# Swapping side chains on a nanobody against a DUF4174 protein

A glutamate in a loop of the target, a DUF4174 domain-containing protein from Rhodobacterales, paired with both an arginine and a lysine of the starting nanobody. Around it lay more acidic residues and the hydrophobic side chains of nearby strands.

Target sequence: MRGMMRTVMAAGLVLAAQGARAEPEPDLAALRWQARPLLVFAQGASDPRYVAQMAQLSEAGGALRARDMVLFGDAAPERQGALRARFAPEGFLLVLIGKDGGVKLATEEVTPNEALFALVDAMPMRRREMRQQE

Starting nanobody: QVQLVESGGALVQPGGSLRLSCAASGFIDGIVVMRWYRQAPGKEREWVAGIHYYADSKSYEDSVEGRFTISRDDARNTVYLQMNSLKPEDTAVYYCAAKVIVNIGSLAKYWGQGTQVTVSS

Predicted complex (target, then binder):
Amino acid sequence: MRGMMRTVMAAGLVLAAQGARAEPEPDLAALRWQARPLLVFAQGASDPRYVAQMAQLSEAGGALRARDMVLFGDAAPERQGALRARFAPEGFLLVLIGKDGGVKLATEEVTPNEALFALVDAMPMRRREMRQQE
Amino acid sequence: QVQLVESGGALVQPGGSLRLSCAASGFIDGIVVMRWYRQAPGKEREWVAGIHYYADSKSYEDSVEGRFTISRDDARNTVYLQMNSLKPEDTAVYYCAAKVIVNIGSLAKYWGQGTQVTVSS
């Protein structure tokens, strides 16, 4: 009855395993002026709108990174996370937060990647960022 | 504080028309969606029509599609429900509800007090 639980990995493997775990809820205050959080809520992981929105965003990782966008999905209302309290989703909800911490888009409809990127690219701070990279 | 105030409910004959208004006031950083609901005597509140502000997308419950039209006036933060070809089964208290952006990027839902629509001879 022994050996079964103590198949313990080295400390380095523990850190690697934790690094591969599900992402914690983002700290919006810490991200202010650093990133543009993109939050996707649903009442379950099988919600068709959640599946569709997350699938198209997963294909656009480079475009998200180029715009300092940080994707977070929450399809588990039972976790009662702080962001659910703040945004009170009743089903599918997509929220885009600017670097200034303000809500730039909140919608209950699946939004195409092109529309999201166009909205970010029209923001004054984003236009400044693009000019500084010239 | 955000406040929603409905107006325009009245007694009308079958086949008549009414226009309901829902005016939003207070500190609002943006409107996400505005919806009309109705509650007939002895029945549960049911959704009637909605307008999503970002996409300007409008939707209607099957029994009112083609008869009711939702529209908005952004300058006044007001949504309208034009109700044509009214039937006795449209008799209900009509409520508006809005999900809005408030308080440095929080979302909140508000309800109006309701306006009575009665369709009867």

All structures and outcomes here came from computation, with no laboratory measurement behind them. Numbering is sequential along each chain and follows no antibody scheme. Each candidate was built from, and compared with, the best design so far: the incumbent.

## Arg35Tyr and Leu107Glu

The nanobody's Arg35, in CDR1, formed a salt bridge with target Glu108, while Leu107, in CDR3, rested against target Phe87, Leu93 and Ala106. With these swaps, the nanobody was predicted to bind far less strongly, and the starting design stayed. No reliable pose emerged. Losing a charge pair and putting a carboxylate on a hydrophobic patch were both plausible costs.

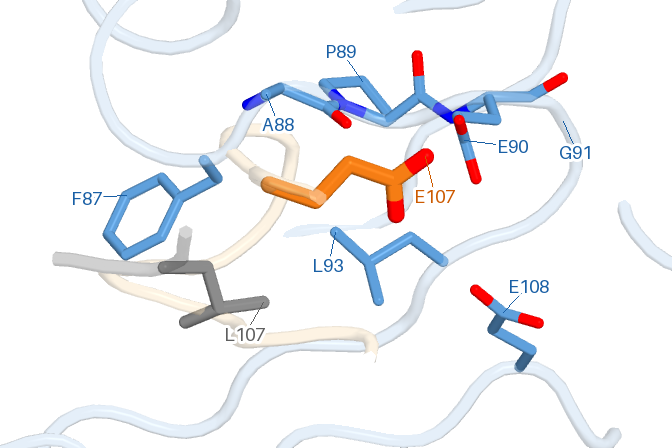
Leu107Glu overlaid on the incumbent's pose, with the old side chain gray, the new one orange and target residues, including Phe87 and Leu93, blue. Here and below, any dashes link polar atoms that lie close in one sampled model; the discussion ignores those that don't recur across predictions.

## Val32Arg and Ser106Gln

Val32 in CDR1 touched target Ala106, and Ser106 in CDR3 grazed target Arg86. The computed verdict was strongly unfavorable, with no dependable placement. A long, charged arginine may have suited the small nonpolar contact poorly.

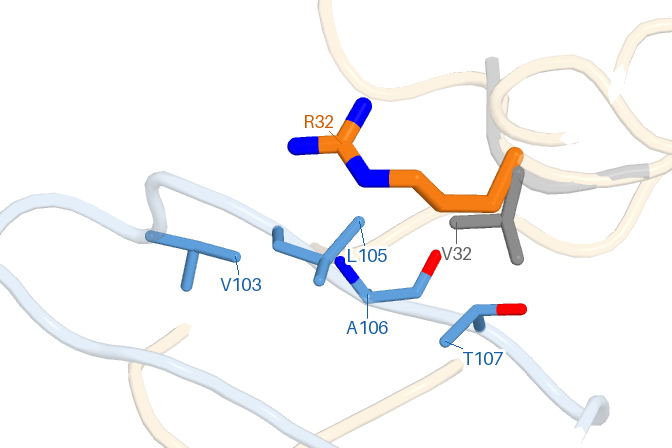
Val32Arg overlaid on the incumbent's pose, near target Leu105 and Ala106.

## Gly105Val and Leu107Gly

In CDR3, Gly105 made a backbone hydrogen bond to target Arg86, and Leu107 covered the target's Phe87 patch. On this prediction, the swaps would make binding much weaker. The pose was uncertain, but glycine at 107 presumably left that patch bare.

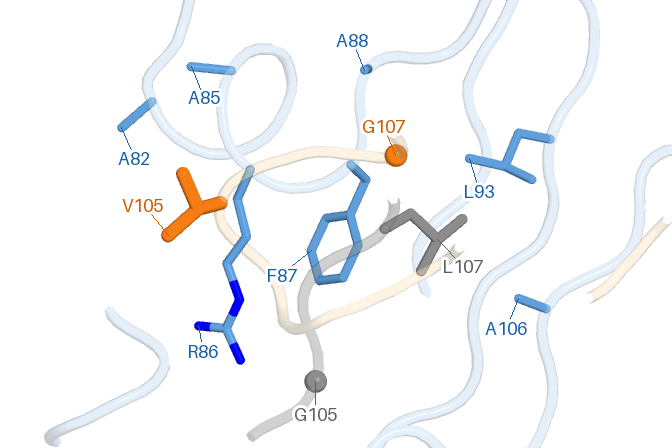
Leu107Gly and Gly105Val overlaid on the incumbent's pose, near target Arg86, Phe87 and Leu93.

## Val32Ile and Lys109Glu

Val32 sat against target Ala106, while Lys109 in CDR3 paired with target Glu90. This candidate was expected to bind far less strongly and could not be placed reliably. The charge reversal probably turned attraction into repulsion, though the larger isoleucine may have contributed.

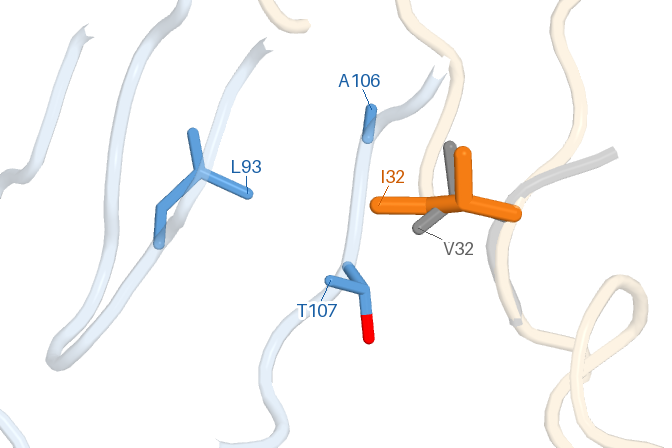
Val32Ile overlaid on the incumbent's pose, near target Leu93, Ala106 and Thr107.

## Val32Leu and Ala55Thr

Val32 contacted target Ala106, and Ala55 in CDR2 only brushed target Glu109. For these modest enlargements, the predicted verdict was heavily unfavorable. No trustworthy contacts were available to explain it, although either site may have lacked room.

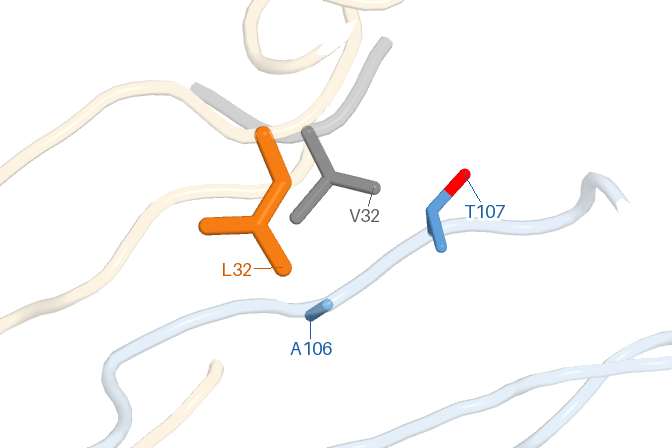
Val32Leu beside target Ala106 and Thr107.

## Ile101Leu and Gly105Ser

Ile101 in CDR3 leaned on target Val103, and Gly105 hydrogen-bonded to target Arg86. As modelled, the swaps would weaken binding greatly. The pose was unresolved, leaving it unclear why such mild changes cost so much.

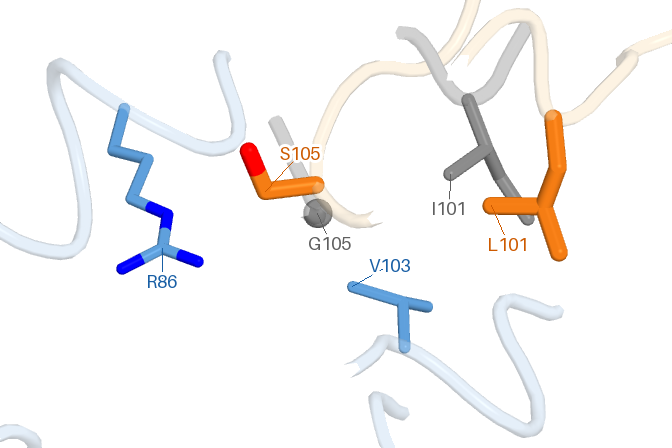
Gly105Ser and Ile101Leu with target Arg86 and Val103.

## Gly105Leu and Lys109Tyr

These swaps replaced the glycine bonded to target Arg86 and the lysine paired with target Glu90. The nanobody was predicted to bind far more weakly, without a settled pose. Tyrosine could not supply the lysine's positive charge, which may have been part of the reason.

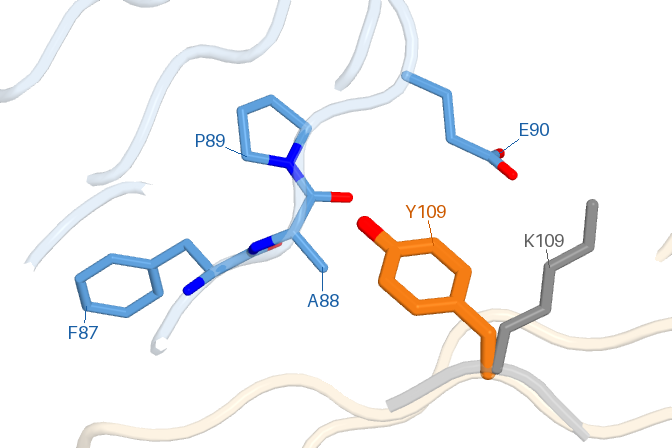
Lys109Tyr overlaid on the incumbent's pose, near target Pro89 and Glu90.

## Gly105Val and Leu107Ile

Gly105 met target Arg86, while Leu107 reached target Phe87, Leu93 and Ala106. The computed verdict was unfavorable, and the placement doubtful. The loss was smaller than with Gly105Val and Leu107Gly, suggesting that a hydrophobic side chain at 107 was worth having.

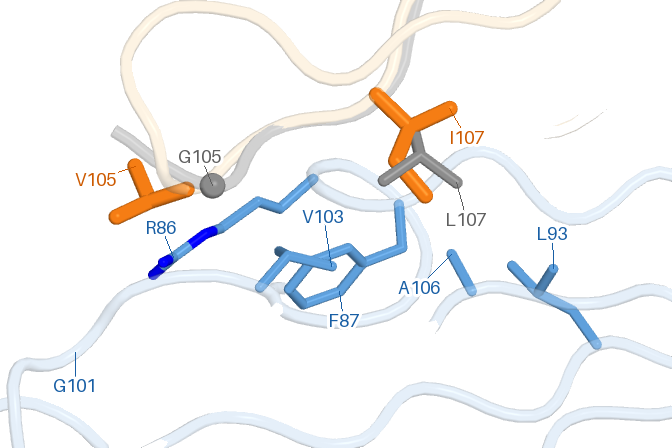
Leu107Ile and Gly105Val near target Arg86, Phe87 and Leu93.

## Tyr54Met and Lys109Arg

Tyr54 in CDR2 lay against target Leu105 and Leu119, and Lys109 formed its salt bridge with target Glu90. On this prediction, the swaps would make binding weaker. Arg109 kept the bridge, while Met54 touched target Lys104 and Leu105 but missed Leu119. Losing the aromatic ring was a plausible cause, though it was not tested alone.

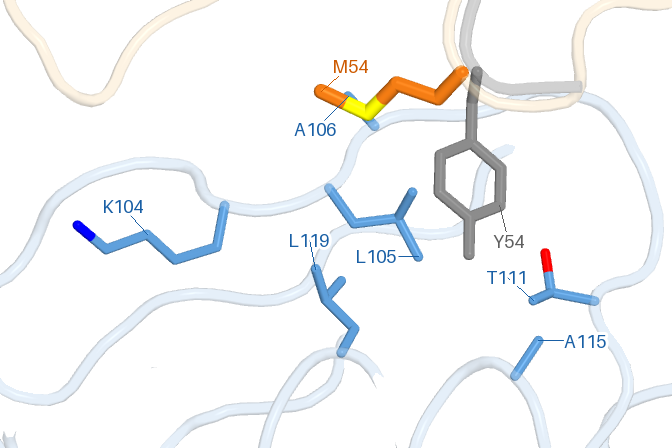
Tyr54Met among target Lys104, Leu105 and Leu119.

## Lys99Arg and Leu107Ile

Lys99 in CDR3 bridged to target Glu90 and Glu108, and Leu107 occupied the hydrophobic patch. So edited, the nanobody was expected to bind much less strongly. Charge and hydrophobicity were both preserved, so shape may have mattered in this background, but there was no credible pose to check.

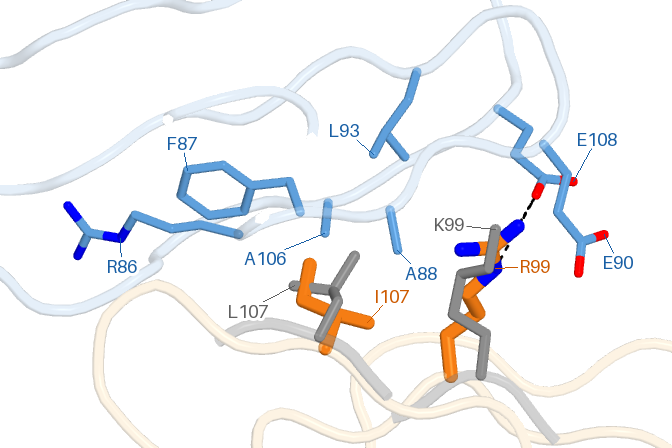
Leu107Ile and Lys99Arg near target Phe87, Glu90 and Glu108.

## Val32Arg and Val33Arg

In CDR1, Val32 touched target Ala106 and Val33 skimmed target Glu108. The modelled verdict was strongly unfavorable, with no clear binding geometry. Despite the acidic surface nearby, adjacent arginines may have been too bulky.

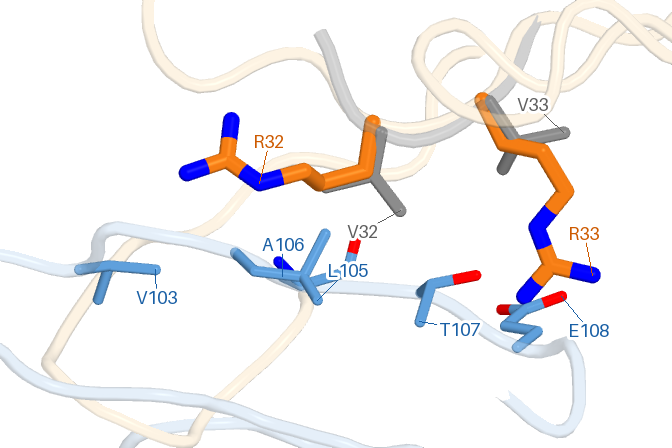
Val33Arg and Val32Arg overlaid on the incumbent's pose, near target Ala106 and Glu108.

## Tyr54Trp, Ser57Val and Lys99Asn

Tyr54 contacted target Leu105 and Leu119, Ser57 in CDR2 hydrogen-bonded to target Glu109, and Lys99 paired with target Glu90 and Glu108. By computation, the swaps would make binding far weaker. The pose was unreliable, but removing a hydroxyl and a positive charge probably deprived those glutamates of partners.

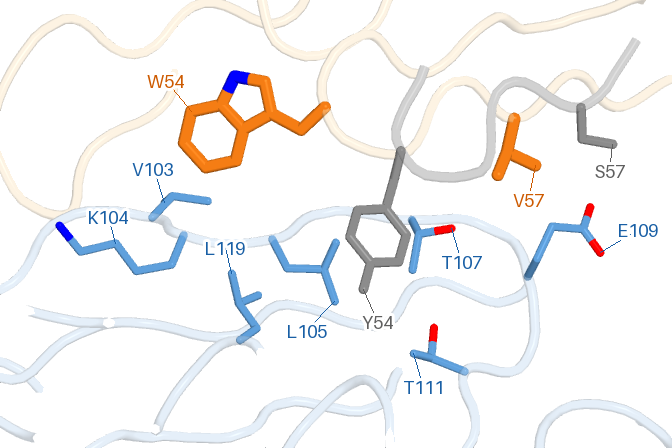
Tyr54Trp and Ser57Val near target Leu105, Glu109 and Leu119.

## Tyr54Gly, Ala55Gly and Gly105Val

Tyr54 rested on the target's leucines, Ala55 grazed its Glu109, and Gly105 bonded to its Arg86. This candidate was predicted to bind far less strongly and found no convincing pose. Consecutive glycines may have loosened CDR2 as well as removing its ring contact.

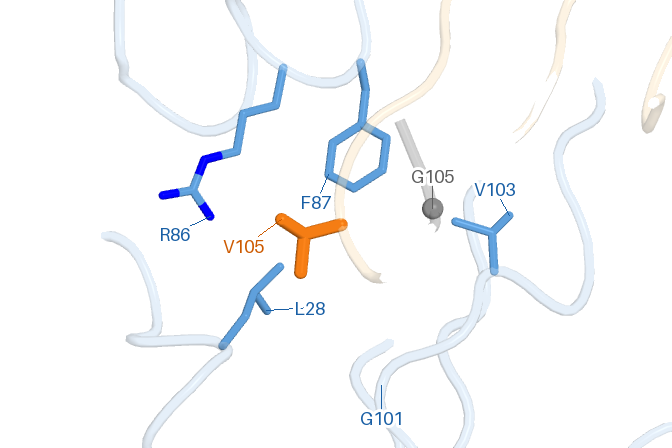
Gly105Val near target Arg86, Phe87 and Val103.

## Tyr54Gly, Ser106Gly and Leu107Ile

Tyr54 and Leu107 each covered hydrophobic target residues, while Ser106 lightly touched target Arg86. The predicted verdict was sharply unfavorable, so the starting design remained the incumbent. With the placement uncertain, the missing ring at 54 was only a suspect.

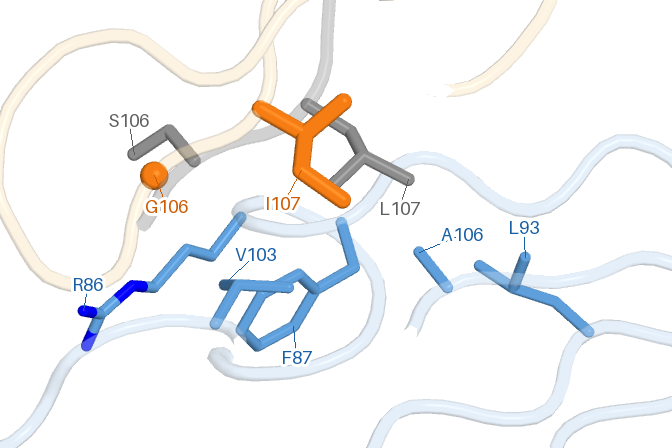
Leu107Ile and Ser106Gly near target Arg86, Phe87 and Leu93.

## Tyr54Trp and Ile104Arg

Tyr54 lay on target Leu105 and Leu119, and Ile104 in CDR3 scarcely reached target Gly101. On this prediction, the swaps would make binding stronger, and the candidate became the incumbent.

Trp54 kept the leucine contacts and added target Thr111 and Ala115. Arg104 made a backbone hydrogen bond to target Arg86. Either the broader ring or the new bond could have supplied the gain.

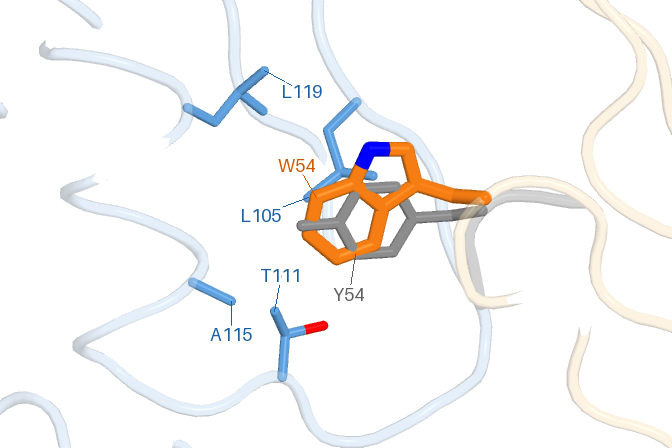
Tyr54Trp against target Leu105, Thr111, Ala115 and Leu119.

## His52Asp and Trp54Tyr

In the new incumbent's CDR2, His52 touched target Glu108 and Glu109, while Trp54 spanned target Leu105, Thr111, Ala115 and Leu119. With aspartate at 52 and tyrosine restored at 54, the nanobody was predicted to bind far more strongly. Both swaps were carried forward alongside Arg104.

Asp52 hydrogen-bonded to target Thr107 and to the backbone of target Glu108. Tyr54 settled against target Leu105, Thr107 and Thr111, while the nanobody's Val33 and Ala55 gained contact with target Glu108 and Glu109, respectively. An acid beside glutamates risks repulsion, but a short carboxylate accepts hydrogen bonds well, and those bonds may have outweighed the cost. Neither swap was tested alone.

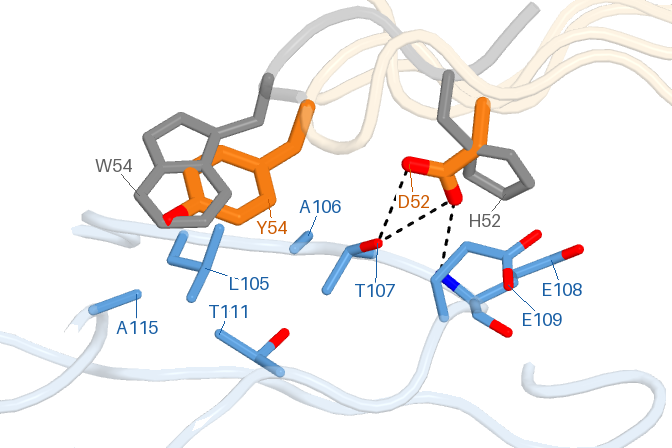
Trp54Tyr and His52Asp near target Leu105, Thr107, Glu108 and Glu109.

## Lys99Arg, Gly105Thr and Leu107Ile

Lys99 now bonded to the backbone of target Ala88 as well as pairing with Glu90 and Glu108. Gly105 and Leu107 made backbone hydrogen bonds with target Arg86, and Leu107 still covered target Phe87, Leu93 and Ala106. The computed verdict was favorable, and all three swaps were kept.

Arg99 retained the Ala88 bond and the Glu108 salt bridge but merely rested against Glu90. Thr105 and Ile107 preserved the bonds to Arg86, with Ile107 touching only Phe87 of the patch. These contacts did not explain the gain. Lys99Arg and Leu107Ile had fared far worse in the starting design, so their effect probably depended on Thr105, Asp52, Arg104 or some combination.

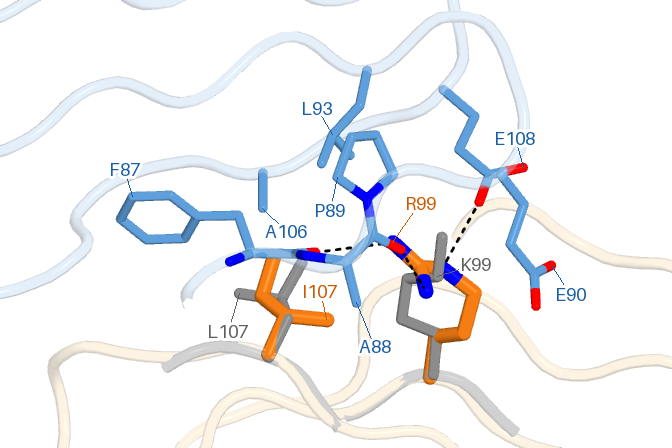
Leu107Ile and Lys99Arg near target Phe87, Ala88, Glu90 and Glu108.

## What this target wants

The last candidate was the best overall, with far stronger predicted binding than the start. It carried His52Asp, Lys99Arg, Ile104Arg, Gly105Thr and Leu107Ile.

Final nanobody: QVQLVESGGALVQPGGSLRLSCAASGFIDGIVVMRWYRQAPGKEREWVAGIDYYADSKSYEDSVEGRFTISRDDARNTVYLQMNSLKPEDTAVYYCAARVIVNRTSIAKYWGQGTQVTVSS

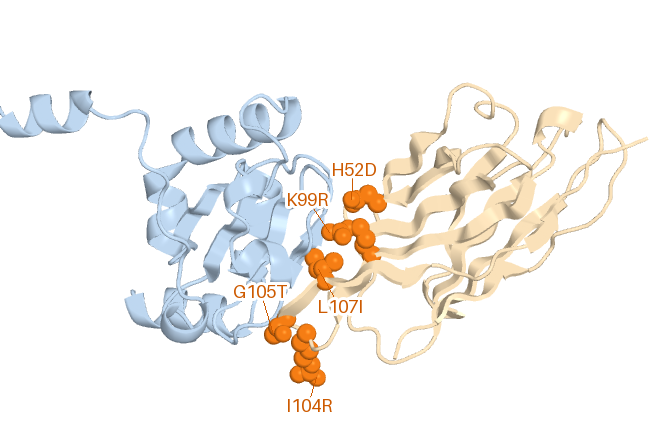
The final complex, with the target pale blue, the nanobody pale orange and side chains that differ from the start as orange spheres.

The predictions favored positive side chains at nanobody positions 35, 99 and 109, facing target Glu108 and Glu90. In CDR2, they favored aspartate at 52 bonding to target Thr107 and the adjacent backbone, an aromatic ring at 54 over target Leu105, and a retained serine at 57 for target Glu109. The best design also held valine at 32 and isoleucine at 101 and 107 against target Ala106, Val103 and Phe87, respectively. Its Arg104 bonded backbone to backbone with target Val103, while positions 105 and 107 made backbone bonds with target Arg86.

The predictions disfavored candidates that removed those positive charges, enlarged Val32, dropped the ring at 54, or put glycine or an acid at 107. Because swaps always came in groups, these preferences were inferences, and even conservative swaps fared differently as the surrounding sequence changed.